Amino acid replacements in a nanobody against a Streptomyces IclR family regulator

The target was an IclR family transcriptional regulator domain-containing protein from an unclassified Streptomyces.

Target sequence: MGSRMFRLGLGWQPLPGTLALARGPVRELSRATGATVGIFVLREGRTLTAGTVPGELDAVTPMRAGMTFPWTTAAGKILVAGAPDSLPLDPPSRAWAREAARIRETGFALDRQEVMDGVCCVAVPLRGRGGAVVAALGALVDPDRPLPSLAASVVRTGKVISAAMQRRPGS

Starting nanobody, numbered sequentially along the chain: EVQLVESGGGQVETGGSLRLSCQASGSLSSYAFVAWFRQRPGKEREFVATIDIDDGIATYGSSVKGRFTISRDNAKSTVYLQMNSLKPEDTAVYYCYAIGYYSESWGQGTQVTVSS

Co-folded model of the target and the binder:
Amino acid sequence: MGSRMFRLGLGWQPLPGTLALARGPVRELSRATGATVGIFVLREGRTLTAGTVPGELDAVTPMRAGMTFPWTTAAGKILVAGAPDSLPLDPPSRAWAREAARIRETGFALDRQEVMDGVCCVAVPLRGRGGAVVAALGALVDPDRPLPSLAASVVRTGKVISAAMQRRPGS
Amino acid sequence: EVQLVESGGGQVETGGSLRLSCQASGSLSSYAFVAWFRQRPGKEREFVATIDIDDGIATYGSSVKGRFTISRDNAKSTVYLQMNSLKPEDTAVYYCYAIGYYSESWGQGTQVTVSS
């Protein structure tokens, strides 16, 4: 199956199982928090949206499967920190190196309007067998949202999805 | 497992000030945020303030914005809440909360009572 088959963003392969496992948890996370919630992968140096559930920001910032964004989104930072040779950073900037180490230590990435004004994102890894980061779970909210409660909910959801992924043969 | 211990609570008159401390038993470096929540009598626990441990950026609940300041001293593994211009509505148990992907910790709380 390999990651190559699912790099196109419109295909869920290797993600169809991931999206199926994630659907319920992602919908519940969006309902409980009001956030737009998505599953993201890294494709050709960019953050690719694999699937979303719209939240309160969707009217202003629509998020749809197949859309791509800079890798510097919270979700992209999770994916790049988990696979540091996935982008040609030569040499890595001091700022990114410190941020990537922090992300690996905390298990979180944040985007405080770094990509778009009025949007903050909290992202966590989704881990397959062996602990490999195979996708990112991200929640998008307005800048005034209290992030610690959102972070707690995103972590719990990410762990549920990752546990399900780790039970899947061939993932 | 990191333990959080709040201190600095007590009684103060309306308009007064208090400084709360949240001391962690170990490094805060594995957490993304440390936050203060409070539980007012008869109410659910509500968000007060949070600080990003890495860059020190703070966010505040609307009811305390402009009156409260959160700060951290990573070397001492301590987060502070400076509470100024206190009102009777600020009477609550204040809880320290730390969150990272790998662990989540709550303190046991400290009582703040603001008298008229």

All structures, and every gain, loss or neutral effect described here, were computed rather than measured.

The first design replaced Y102 in the binder's CDR3, which lay against target E105, T106 and G107, with glutamine. The predicted effect of Y102Q on target engagement was a large reduction. No reliable pose emerged, possibly because glutamine lacks the broad ring that covered this end of a target helix.

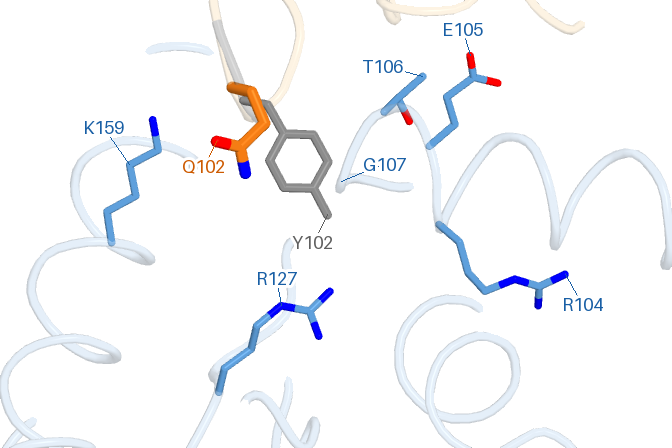
Y102Q near target E105, T106 and G107, with the old side chain gray, the new one orange and target residues blue. The close-ups each come from a single predicted structure, whose polar contacts are dashed; the text goes by what most predictions agree on, which may be fewer bonds.

The next design combined D54G and I57R in CDR2. D54 had formed a salt bridge with target R102, and I57 had rested against target R112. The computed outcome for engagement was a large improvement, and this design became the incumbent, the best so far. G54 hardly reached R102, while R57 lay against R112 despite their like charges. These contacts did not explain the gain, and neither replacement was tested alone.

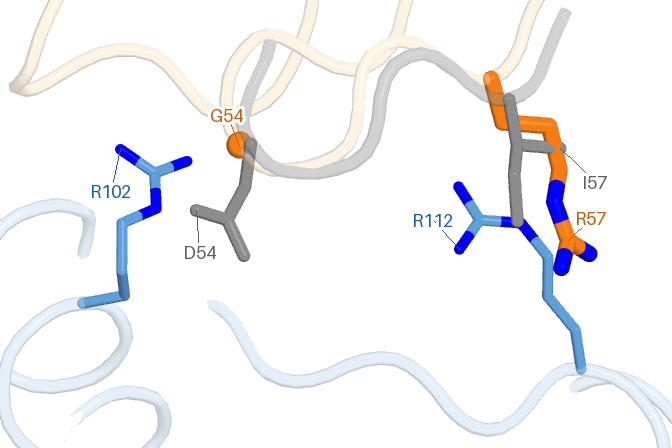
D54G and I57R with target R102 and R112.

I99V and Y101K came together in CDR3. I99 had touched target P148 and A152. Y101 had packed against target G107, V124, P125, V155 and K159, with backbone hydrogen bonds to T106 and K159. In this variant, predicted recognition of the target was much poorer, with no dependable pose. Both replacements removed nonpolar surface, but their shares of the loss could not be separated.

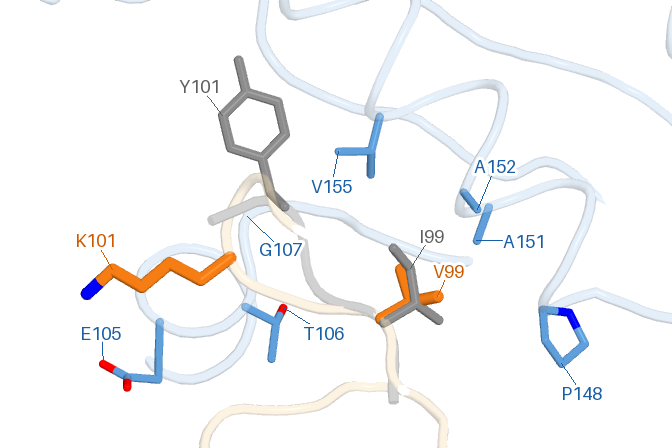
I99V and Y101K near target T106, G107, P148, A152 and V155.

Y101H put a smaller, more polar ring in place of that same tyrosine. It would seem that this left predicted affinity lower. H101 only grazed target E105 and T106, and contacts shifted elsewhere, with binder F33 losing target L110 and L147. Histidine probably could not fill the largely nonpolar site that held the tyrosine.

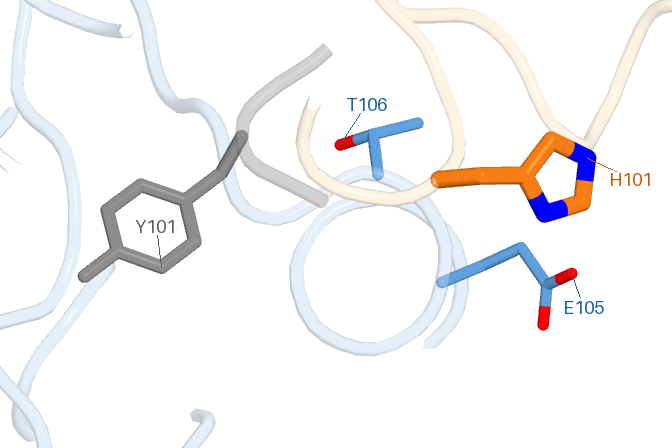
Y101H with target E105 and T106, the old binder overlaid on the new pose.

Another CDR3 design paired Y97M with Y102K. Y97 had only brushed target P148 and A152, whereas Y102 lay on T106 and G107 and hydrogen-bonded to target R127. The variant showed greatly reduced binding in the prediction and had no credible pose. A lysine near R127 may have been unfavorable, and the earlier Y102Q result suggested that losing this ring could suffice.

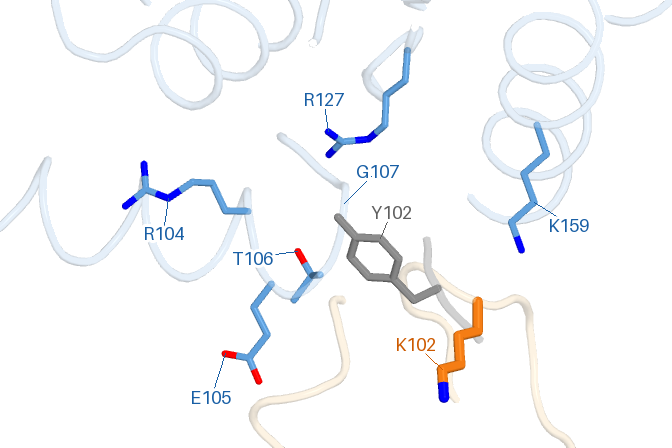
Y102K near target T106, G107 and R127.

In CDR1, F33L replaced a phenylalanine that sat against target L110, L147, P148 and A151. In terms of predicted binding, this made the binder superior to the incumbent, and it was carried forward. L33 kept all those partners except A151. Binder F37 and Y97 now packed against P148, while I99 lost that contact. The smaller, still hydrophobic leucine may have let its neighbors settle around the proline.

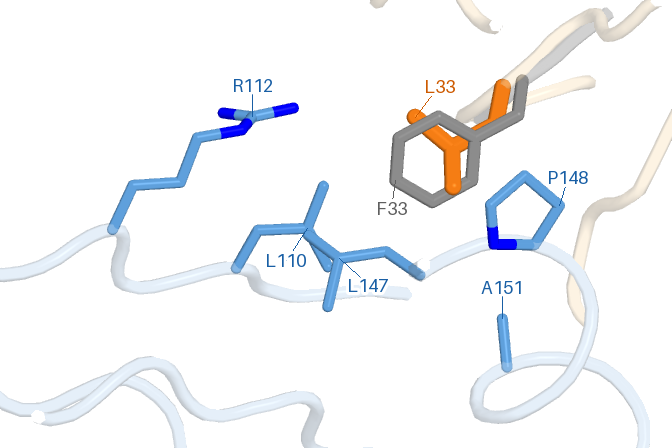
F33L with target L110, L147, P148 and A151.

S29Y in CDR1 was then combined with Y97W. S29 had hydrogen-bonded to target E105, and Y97 had contacted P148. The modelled effect on engagement was a reduction relative to the incumbent. Y29 lay against target R102 and bonded to it through the backbone, but the E105 bond was gone. W97 stayed on P148, while binder L33 lost P148 and Y102 lost G107. Either larger side chain could have disturbed the fit.

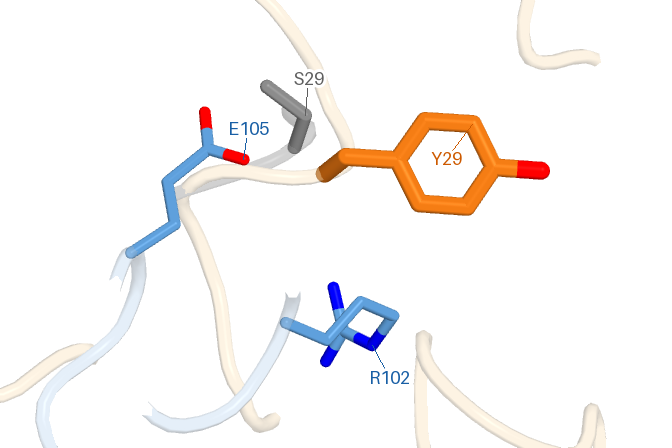
S29Y with target R102 and E105.

Y101K was next made alone, replacing the ring that lay among target G107, V124, P125, V155 and K159. The predicted outcome for engagement was a large loss. K101 retained only the backbone hydrogen bond with T106. A flexible, charged chain was presumably a poor substitute in a nonpolar site bordered by the target's own lysine.

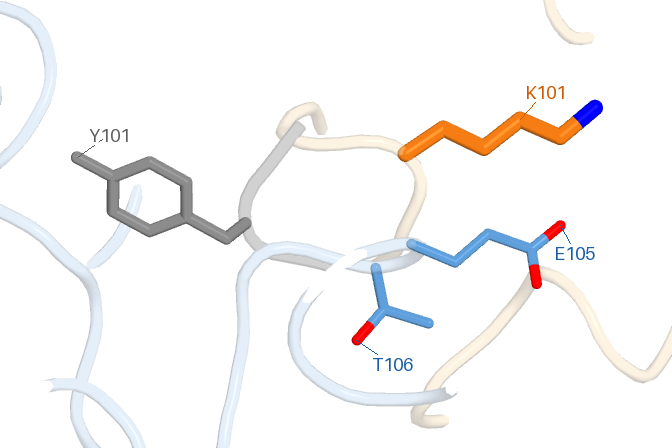
Y101K with target E105 and T106, the old binder overlaid on the new pose.

The following design joined S29E to Y101H, changing both the serine bonded to target E105 and the tyrosine packed against V124, P125 and V155. Computed recognition of the target was much poorer. E29 formed a salt bridge with target R102, but H101 again made only glancing contact, and binder L33 left L110, L147 and P148. The new charge pair apparently could not offset the lost packing.

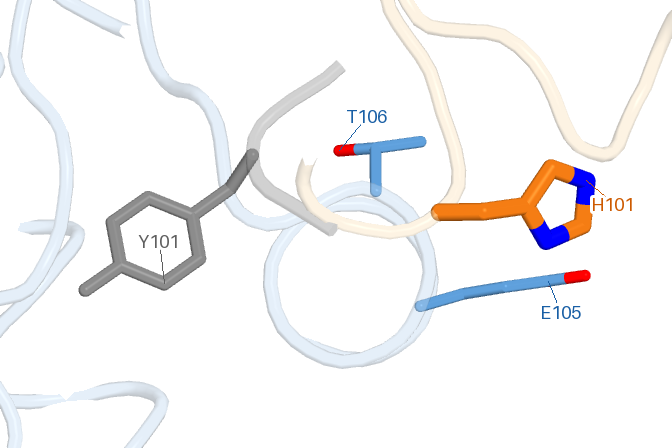
Y101H with target E105 and T106, the old binder overlaid on the new pose.

L33D placed aspartate where leucine had touched target L110, L147 and P148. This appeared to leave predicted affinity far lower, and no reliable pose was found. Burying a carboxylate against these nonpolar residues would probably strip it of water without offering a compensating partner.

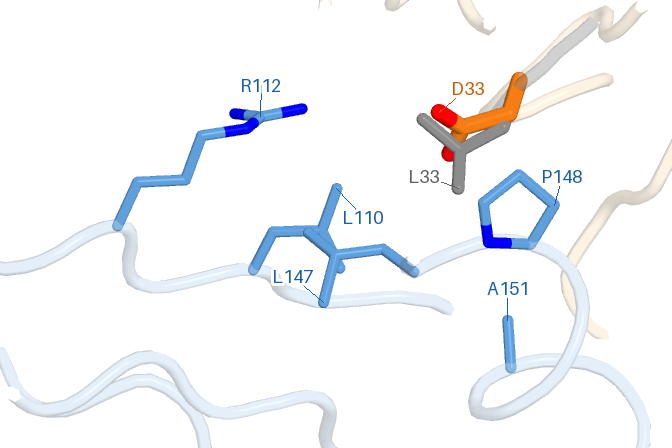
L33D overlaid on the earlier pose, with target L110, L147 and P148.

I53P in CDR2 was paired with E104D in CDR3. Binder I53 had just reached target R102, and binder E104 had skimmed target A152. The variant showed sharply reduced binding in the model. P53 still grazed R102, D104 made no lasting contact, and binder D52 gained a salt bridge with R102. The contacts did not account for the loss, although proline may have strained the loop.

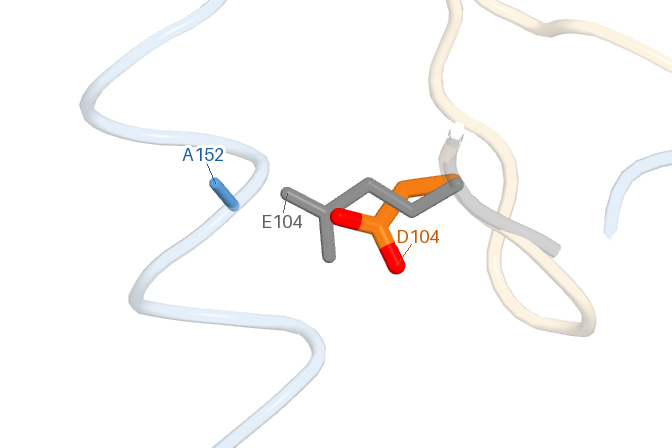
E104D with target A152.

S30R and Y31F changed adjacent CDR1 residues. S30 had lightly touched target E105 and T106, and Y31 had lightly touched R102 and T106. For target binding, the pair was predicted to outperform the incumbent, and both replacements were kept. R30 remained marginal, while F31 made a backbone hydrogen bond to R102, as Y31 had in the starting design. Arginine might complement the acidic E105, but no salt bridge appeared, so the cause remained uncertain.

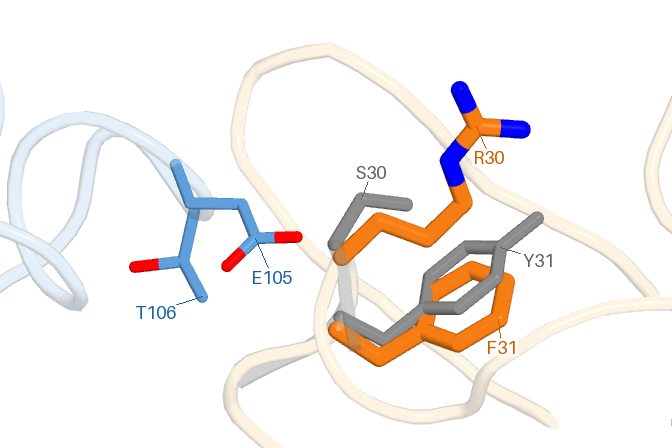
S30R and Y31F with target E105 and T106.

I53V shortened the CDR2 residue at the fringe of target R102. Its predicted effect on engagement was negligible, and the incumbent stayed. V53 touched R102 just as lightly, suggesting that the missing methyl group had contributed little.

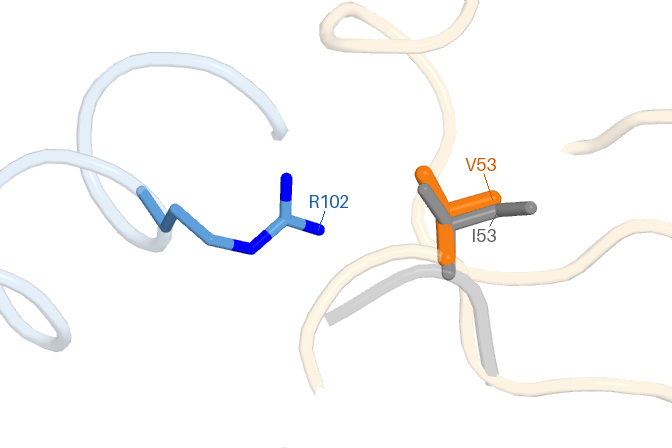
I53V with target R102.

A32F in CDR1 was combined with Y101F. A32 had rested on target F108, and Y101 still occupied its site beside V124, P125 and V155. The computed outcome for engagement was a large loss. F32 reached target F108, A151 and V155, but F101 kept only the backbone bond to K159, and binder Y102 lost E105 and T106. The bulk at position 32 may have displaced CDR3, or the tyrosine hydroxyl may have mattered. This design could not distinguish the two.

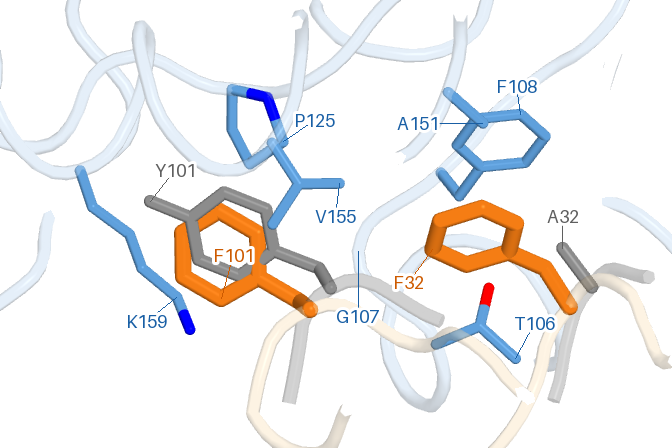
A32F and Y101F with target F108, A151, V155 and K159.

I53V was tried again, now with G100A in CDR3. I53 had grazed target R102, and G100 had grazed T106 and V155. Predicted recognition of the target was essentially intact, and the incumbent was retained. V53 remained peripheral, while A100 packed against T106. There seemed to be room for a methyl group, but little reward for it.

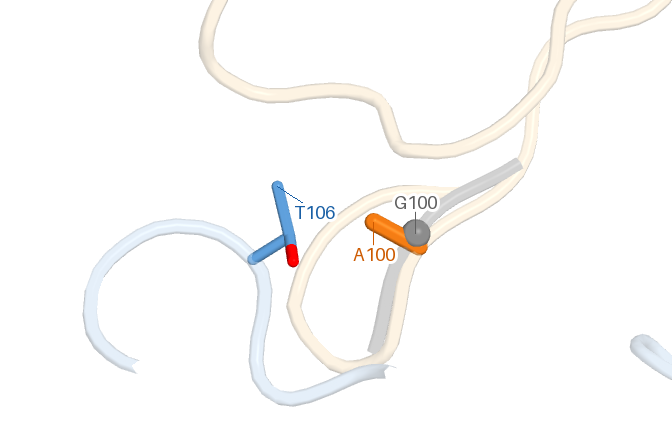
G100A with target T106.

L33S put a small polar residue in place of the leucine on target L110, L147 and P148. It would seem that this left predicted affinity much lower, with no convincing pose. Since uncharged serine fared poorly just as aspartate had, the position probably needed hydrophobic bulk.

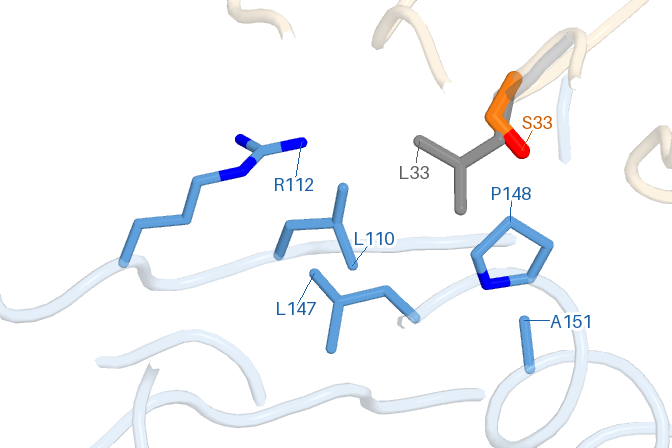
L33S overlaid on the earlier pose, with target L110, L147 and P148.

The best design overall carried S30R, Y31F, F33L, D54G and I57R. It had a confidently modelled interface and was predicted to bind far better than the starting nanobody.

Final sequence: EVQLVESGGGQVETGGSLRLSCQASGSLSRFALVAWFRQRPGKEREFVATIDIGDGRATYGSSVKGRFTISRDNAKSTVYLQMNSLKPEDTAVYYCYAIGYYSESWGQGTQVTVSS

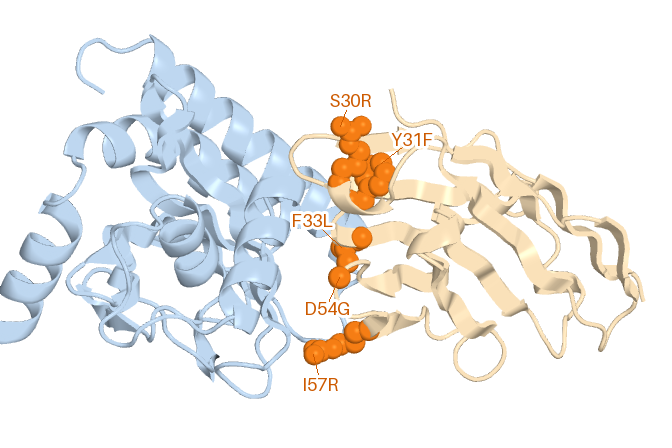
The final complex, with the target pale blue, the binder pale orange and side chains that differ from the start shown as orange spheres.

Against this target, the predictions favored nonpolar packing at two sites. One centered on target P148, surrounded by binder L33, A35, F37, F47, T50 and Y97. Position 33 needed a hydrophobic side chain, with leucine preferred to phenylalanine. The other held binder Y101 against target V124, P125 and V155, with Y102 alongside on E105 to G107 and bonded to R127. Every design that replaced either tyrosine fared worse.

Around these sites, the favored design kept a small A32 on target F108, S29 bonded to target E105, and acidic D52 and D55 paired with target R112. Glycine at 54 with arginine at 57, and arginine at 30 with phenylalanine at 31, were supported only as pairs. Valine at 53 and alanine at 100 were tolerated without benefit. The predictions argued against polar or charged residues at 33 and 101, and against accepting new peripheral contacts at the expense of the central packing.